A minibinder at a tyrosine-bearing site on TsaE

A tyrosine in a loop, just ahead of a beta strand, was the landmark of this site on Sphingorhabdus TsaE, a tRNA threonylcarbamoyladenosine biosynthesis protein. A 63-residue minibinder was set against it. All structures were computed, and each change in binding reflects a model's assessment of the interface, not a measurement.

Target: MIVRTEAEMERLGFDLAGRVGPGQLVTLSGPLGAGKTVLSRAILRALGFDGDVSSPTYAIIHEYDEPAMRMPVVHADLYRLKAPGELYELGLFDDQASLKLVEWPEMGGQALLRVDVAITITPLADGSREVTINEKGM

Starting binder: MPKKSVRFRILESILKEDFRFTRETRRRIIRWAKEKGLEIRGNVYILDSEEDLEEFNRRFFKQ

Predicted structure:
């Protein structure tokens, strides 16, 4: 599908939030600036988080578990991960009930083999984005 | 009204690439984390709030 604006990316995130469930692994792939964080933020807000979704300098994992949320969420950005083994130290999968939103999943190696929803965002020459969504049963 | 529960996990290997992360800074971080009752799991610092993350950045990495 083609996404032309940030507002359209936010709408897609809200629609996706209706199709995800506790414990699922959602991956977001694409280059820097493709819109992965915009989409992740939209999903989080649709699930009931009303705070800021910031990009912290050193934190790789942000855990969101508020009473108003439909399910707990773990948002991870693996861009700075140095080796796949470090993902186990981080404890990404410690909370089996949480929805996992993982940006830069390729940095996680074999730990990310079982993906429920794989999202790829490809910038196009005209400034729009091609978004591919692959939903898999496990 | 509702309490916000946002936690952050910081991997020490990422901090080591910053020149401001010296042995002294590491000792200060560990002391601060223990005083606040924060969890340190191996090479991972677990912060319990946005306020903790802001204080972390201010105390140890702001210049």
């Amino acid at each position: 599908m083609i996404v032309r604006t940030e507002a359209e990316m936010e709408r897609l995130g809200f629609d996706l939030a209706g199709r995800v469930g506790p414990g699922q692994l959602v991956t977001l792939s694409g280059p820097l600036g493709a819109g992965k964080t915009v989409l992740s933020r939209a999903i989080l807000r649709a699930l009931g988080f009303d705070g800021d979704v910031s990009s912290p300098t050193y934190a790789i994992i942000h855990e969101y578990d508020e009473p108003a949320m439909r399910m707990p969420v773990v948002h991870a950005d693996l861009y700075r991960l140095k080796a796949p083994g470090e993902l186990y130290e981080l404890g990404l999968f410690d909370d089996q009930a949480s929805l996992k939103l993982v940006e830069w999943p390729e940095m996680g190696g074999q730990a990310l083999l079982r993906v429920d929803v794989a999202i790829t965002i490809t910038p196009l020459a005209d400034g729009s984005r091609e978004v591919t969504i692959n939903e898999k049963g496990m | 009204m509702p309490k916000k529960s946002v936690r952050f996990r910081i991997l020490e290997s990422i901090l080591k690439e910053d020149f401001r992360f010296t042995r002294e800074t590491r000792r200060r971080i560990i002391r601060w984390a223990k005083e606040k009752g924060l969890e340190i799991r191996g090479n991972v610092y677990i912060l319990d709030s946005e306020e903790d993350l802001e204080e972390f950045n201010r105390r140890f990495f702001k210049q």

The binder's first strand paired with the target backbone at I60, I61 and E63, while its I10, L15, D18 and F61 gathered around the tyrosine, Y58. Each mutant was built on, and compared with, the best design so far, called the template.

L11I with N43R was predicted to make a better binder, and both were carried forward. On the first strand, leucine had touched target I60 and E86, whereas isoleucine lay against the helical E86, E89 and L90. Loop residue 43, which had only grazed target E89, now formed salt bridges with E86 and E89. Either a strand-friendly branched side chain or charge complementarity could have helped.

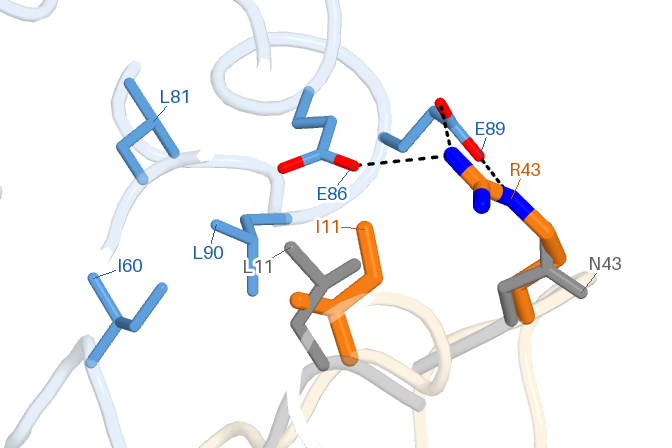
L11I and N43R near target I60, E86, E89 and L90, with old side chains gray, new ones orange and target residues blue. Dashes in these pictures mark polar contacts in a single prediction; the discussion ignores those that don't recur across predictions.

By the model's reckoning, the V6I/E17D mutant bound about as well as the template, which stayed in place. The larger strand residue still met target F49 and Y64. In the first helix, the shorter acid kept its salt bridge to target K82, though with less packing.

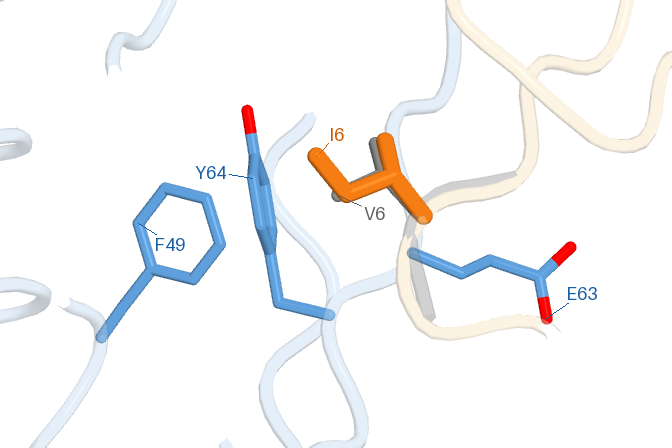
V6I beside target F49, E63 and Y64.

F8M and I11P together shifted predicted binding sharply downward. Binder F8 had rested against target A59 and H62, and I11 against the acidic helix, but the mutant could not be placed reliably. Proline lacks an amide hydrogen and may have distorted the strand, although the lost aromatic ring could also have mattered.

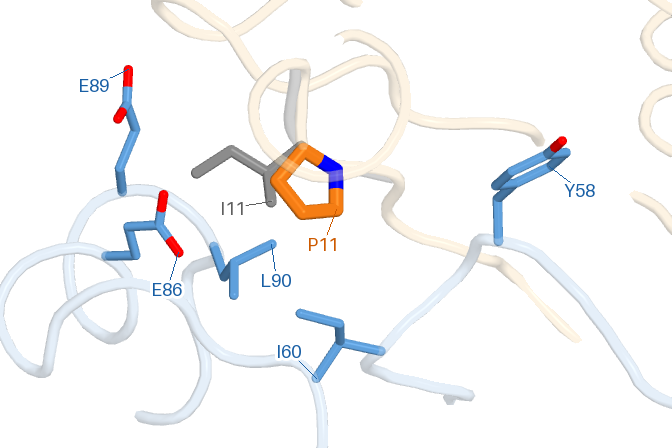
I11P near target I60, E86, E89 and L90.

I14V left the binder stronger in the prediction and entered the template. Isoleucine in the first helix had contacted target I60 and R80. Valine kept these and added Y58, while neighboring binder S13 settled against target K82. Removing a methylene group may have let the helix sit more snugly.

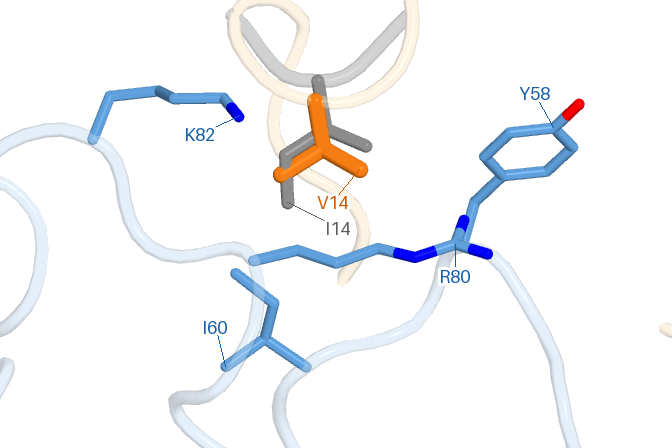
I14V among target Y58, I60, R80 and K82.

Following I10V and N57L, modelled binding was enhanced, and both were kept. Valine preserved the strand's contacts with target Y58 and A59. In the third helix, leucine lay against Y58, which asparagine had scarcely reached, plausibly giving the ring a better nonpolar partner. Binder F19 took over from F61 at that ring, and D18 gained a salt bridge to target R80. The two replacements' contributions could not be separated.

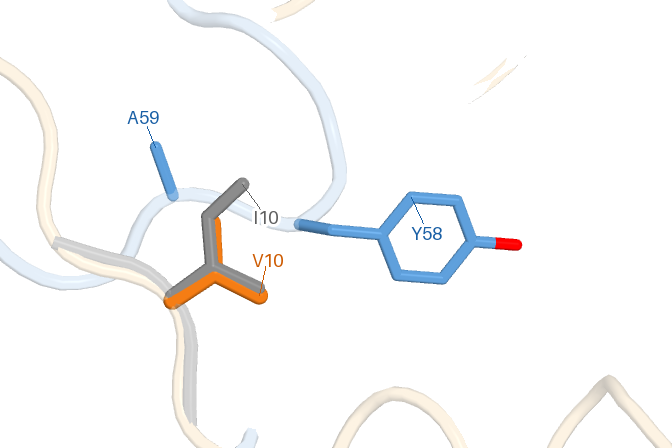
I10V beside target Y58 and A59.

For the I11S/L57V mutant, expected binding was far weaker than the template's, and no dependable pose emerged. Both replacements shrank nonpolar side chains, one facing target E86, E89 and L90, the other Y58. Small, polar serine seemed a poor cover for L90, but valine may also have fallen short of the tyrosine.

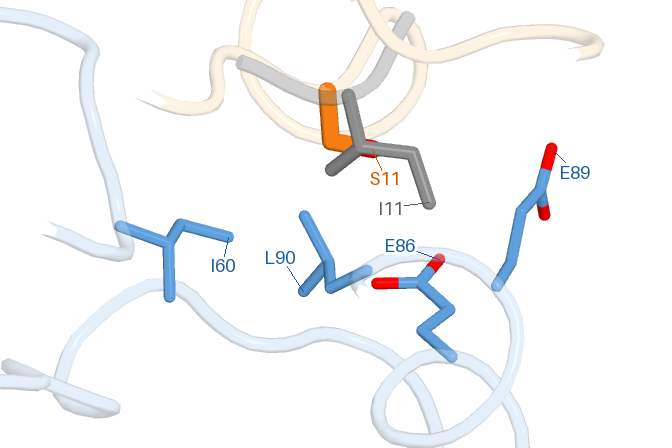
I11S near target I60, E86, E89 and L90.

F8H with V14I was predicted to give a poorer binder. Phenylalanine had spanned target P56, A59 and H62, whereas histidine hydrogen-bonded to H62, kept A59 and lost P56. Isoleucine retained valine's partners but undid an earlier favorable replacement, so the histidine could not be blamed alone.

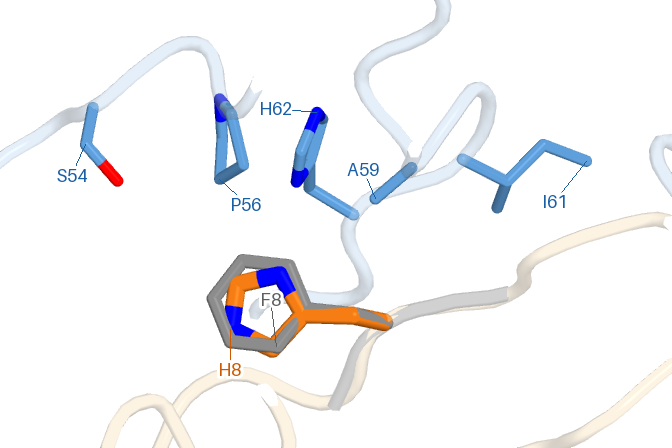
F8H near target P56, A59 and H62.

As the model saw it, R7L with D18P bound far more weakly than the template, leaving the pose uncertain. Binder R7 had paired with target E63, and D18 had engaged Y58 and R80. Proline could supply neither the aspartate's polar bonds nor regular helical backbone bonding, while leucine removed a positive charge beside an acid.

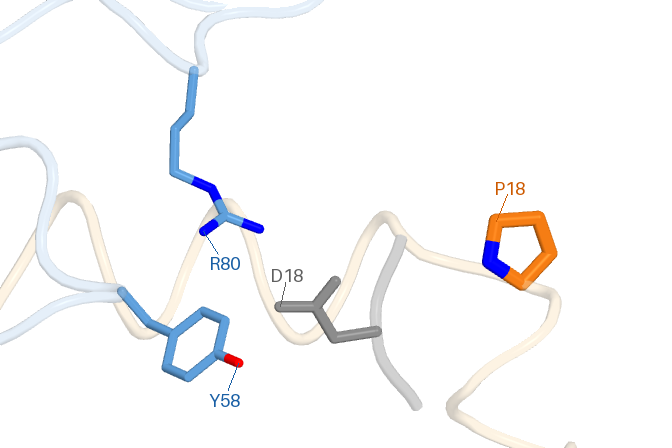
D18P near target Y58 and R80, with the mutant laid onto the earlier design's pose.

R7V, placed alone in the template, shifted predicted binding unfavorably. Valine kept both the backbone hydrogen bonding and the side-chain contact with target E63, so the contacts did not explain the decline. Loss of arginine's general attraction to the acid was one possibility.

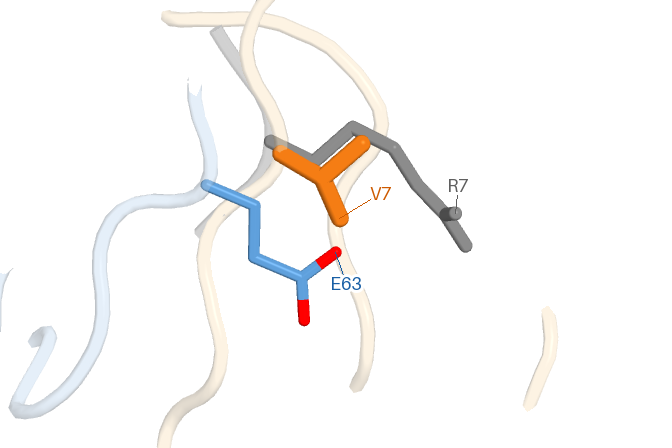
R7V beside target E63.

R9L with D18Y left the binder much weaker in the model. Leucine maintained strand pairing with target I60 and I61, but gave up arginine's salt bridge to E63 and hydrogen bond to the L90 backbone. Tyrosine touched target Y58 and hydrogen-bonded to R80, but lost aspartate's hydrogen bond to the former and salt bridge to the latter. Binder R41 also lost its bridge to target D94. The new contacts apparently could not make up for the missing charge pairs.

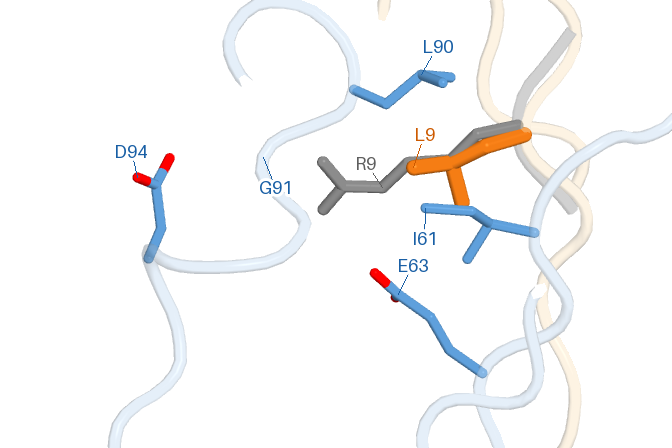
R9L among target I61, E63, L90 and D94.

After V10I and F19P, computed binding was essentially unaltered, and the template was retained. Isoleucine met target Y58 and A59 as valine had. Proline in the loop withdrew from Y58, but binder F61 returned to the ring, perhaps compensating.

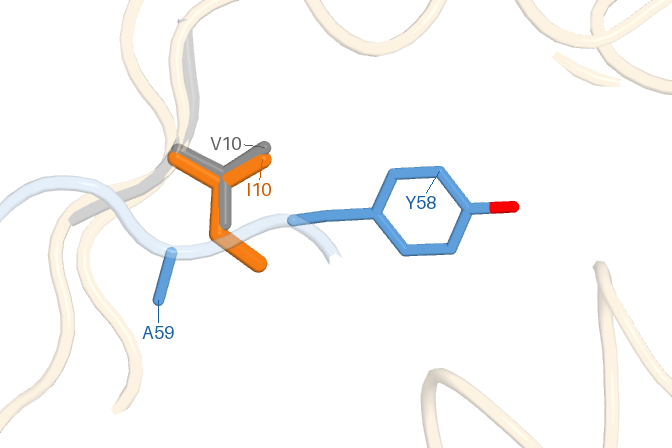
V10I beside target Y58 and A59.

The P2H mutant was expected to bind on a par with the template and was not adopted. Histidine reached target P67, where proline had made no lasting contact. This touch near the binder's terminus seemed too peripheral to matter.

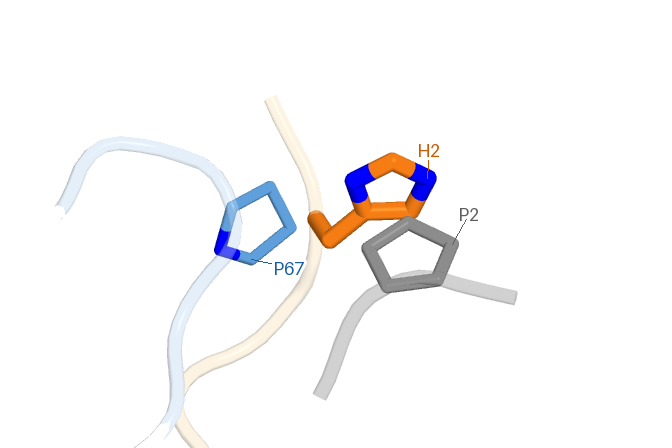
P2H near target P67, with the old binder laid onto the new pose.

S13G with V14T was predicted to make a far poorer binder, with no trustworthy placement. Serine had hydrogen-bonded to target E86 and touched K82, while valine had nestled among Y58, I60 and R80. Glycine removed the hydroxyl and may have loosened the helix, and threonine put a polar group where a methyl had fitted.

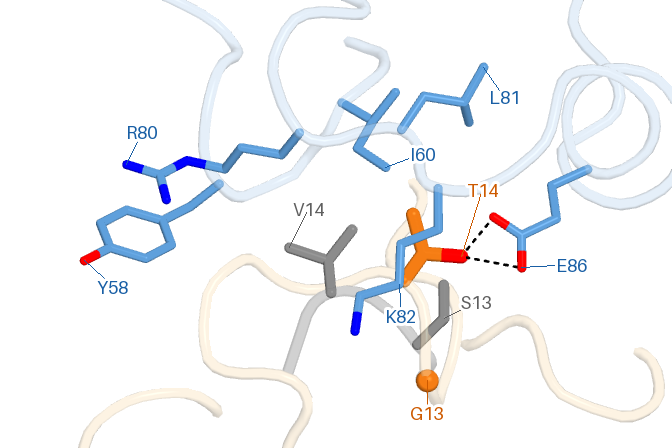
V14T and S13G near target Y58, I60, R80, K82 and E86.

By the model's estimate, the E50P/L53Y mutant bound more strongly, and it became the template. In the third helix, proline gave up glutamate's hydrogen bond to target S54. Tyrosine kept leucine's contact with target P56 and added hydrogen bonds to the backbone of T57 and Y58. Anchoring that loop was a plausible source of the gain, though proline may also have stabilized the helix's start.

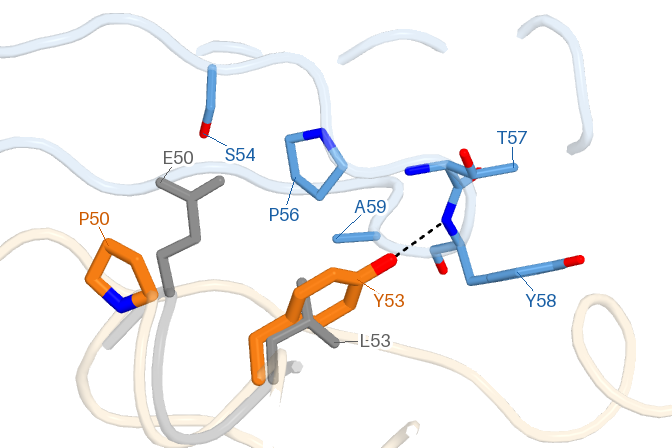
L53Y and E50P near target S54, P56, T57 and Y58.

R7L, now introduced alone, shifted modelled binding sharply downward. In this template arginine formed a salt bridge with target E63, which leucine lost while preserving backbone pairing and side-chain contact. Together with the valine result, this suggested that the position needed charge more than nonpolar bulk.

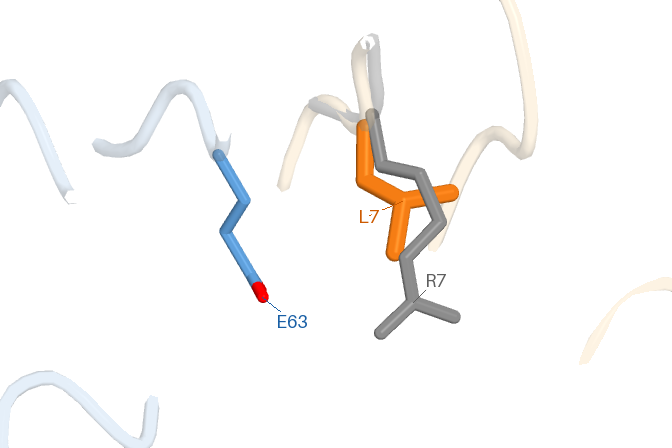
R7L beside target E63.

K4G with D52E left predicted binding about equal, and neither was kept. Loop position 4 and helix position 52 made no persistent target contact before or after, which probably explained the tolerance.

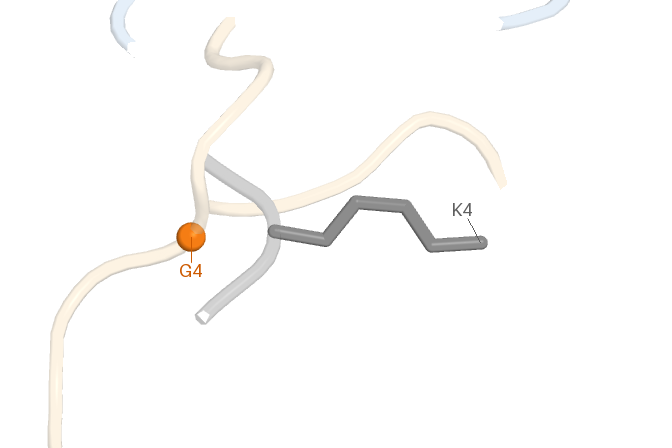
K4G, with the old binder laid onto the new pose and no target residue close enough to draw.

Following S5N and V10W, computed binding was greatly reduced. Asparagine kept the backbone pairing with target D65 and added hydrogen bonds involving D65 and E66. Tryptophan still touched target Y58 and A59, but binder D18 and Y53 lost their hydrogen bonds to Y58, and F19 lost contact with it. The bulky indole probably crowded a space that had accepted valine or isoleucine, though it was not tested alone.

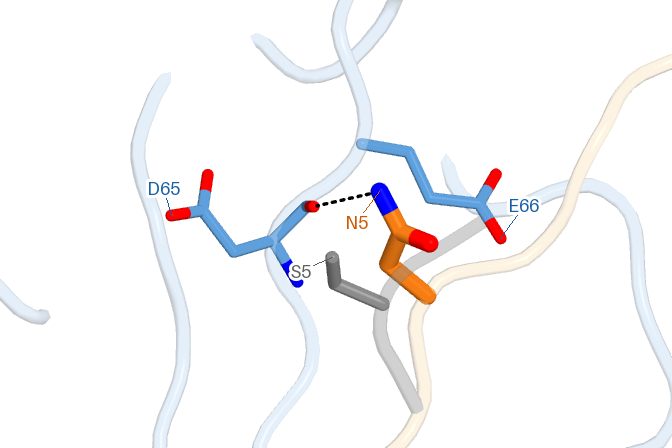
S5N beside target D65 and E66.

For the F19M/R41K mutant, expected binding was weaker than the template's. Methionine left target Y58 and binder F61 moved in, while lysine preserved the loop's salt bridge to target D94. A similar exchange of phenylalanines had been tolerated with F19P, so the contacts offered no clear explanation.

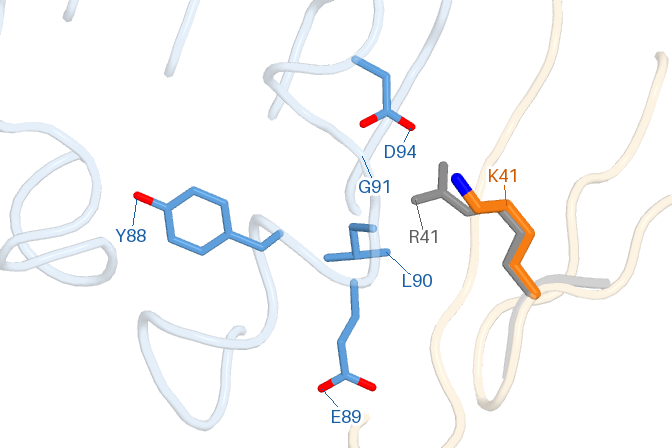
R41K near target E89, L90 and D94.

The best design overall carried I10V, L11I, I14V, N43R, E50P, L53Y and N57L. It was predicted to bind far better than the starting binder, with a confidently modelled interface.

Final binder: MPKKSVRFRVIESVLKEDFRFTRETRRRIIRWAKEKGLEIRGRVYILDSPEDYEEFLRRFFKQ

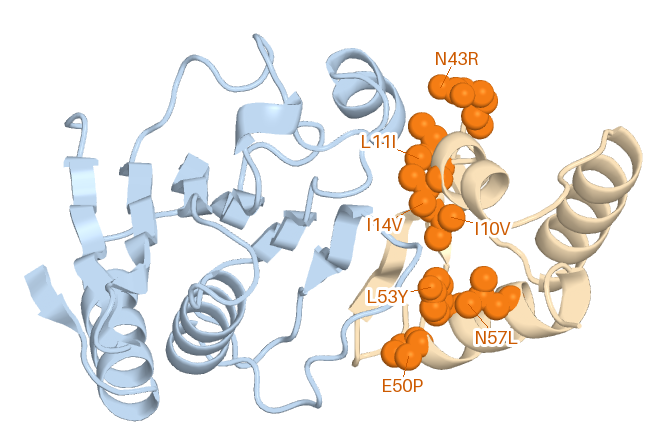
The final complex, with the target pale blue, the binder pale orange and side chains that differ from the start as orange spheres.

The predictions favored a binder strand paired with the target's strand and a close-fitting collar around target Y58. That collar combined small branched residues at binder positions 10 and 14, nonpolar L15 and L57, a phenylalanine from position 19 or 61, and hydrogen bonds from D18 and Y53. Valine outperformed isoleucine at 14, the clearest isolated gain.

Along the strand, the favored pattern was a branched nonpolar residue at 6 for target F49 and Y64, phenylalanine at 8 for P56, A59 and H62, and isoleucine at 11 for the helix bearing L90. Arginines at 7, 9 and 41 answered target E63 and D94, with the firmest evidence at 7. Binder S13 met target E86, and an acid at 17 met K82. The early salt bridges of binder R43 were absent from the final model.

The predictions argued against nonpolar replacements at 7. More tentatively, because these came in pairs, they disfavored stripping charge from 9 or 18, bulk at 10, polar residues at 11 or 14, and proline or glycine within the contacting strand and first helix.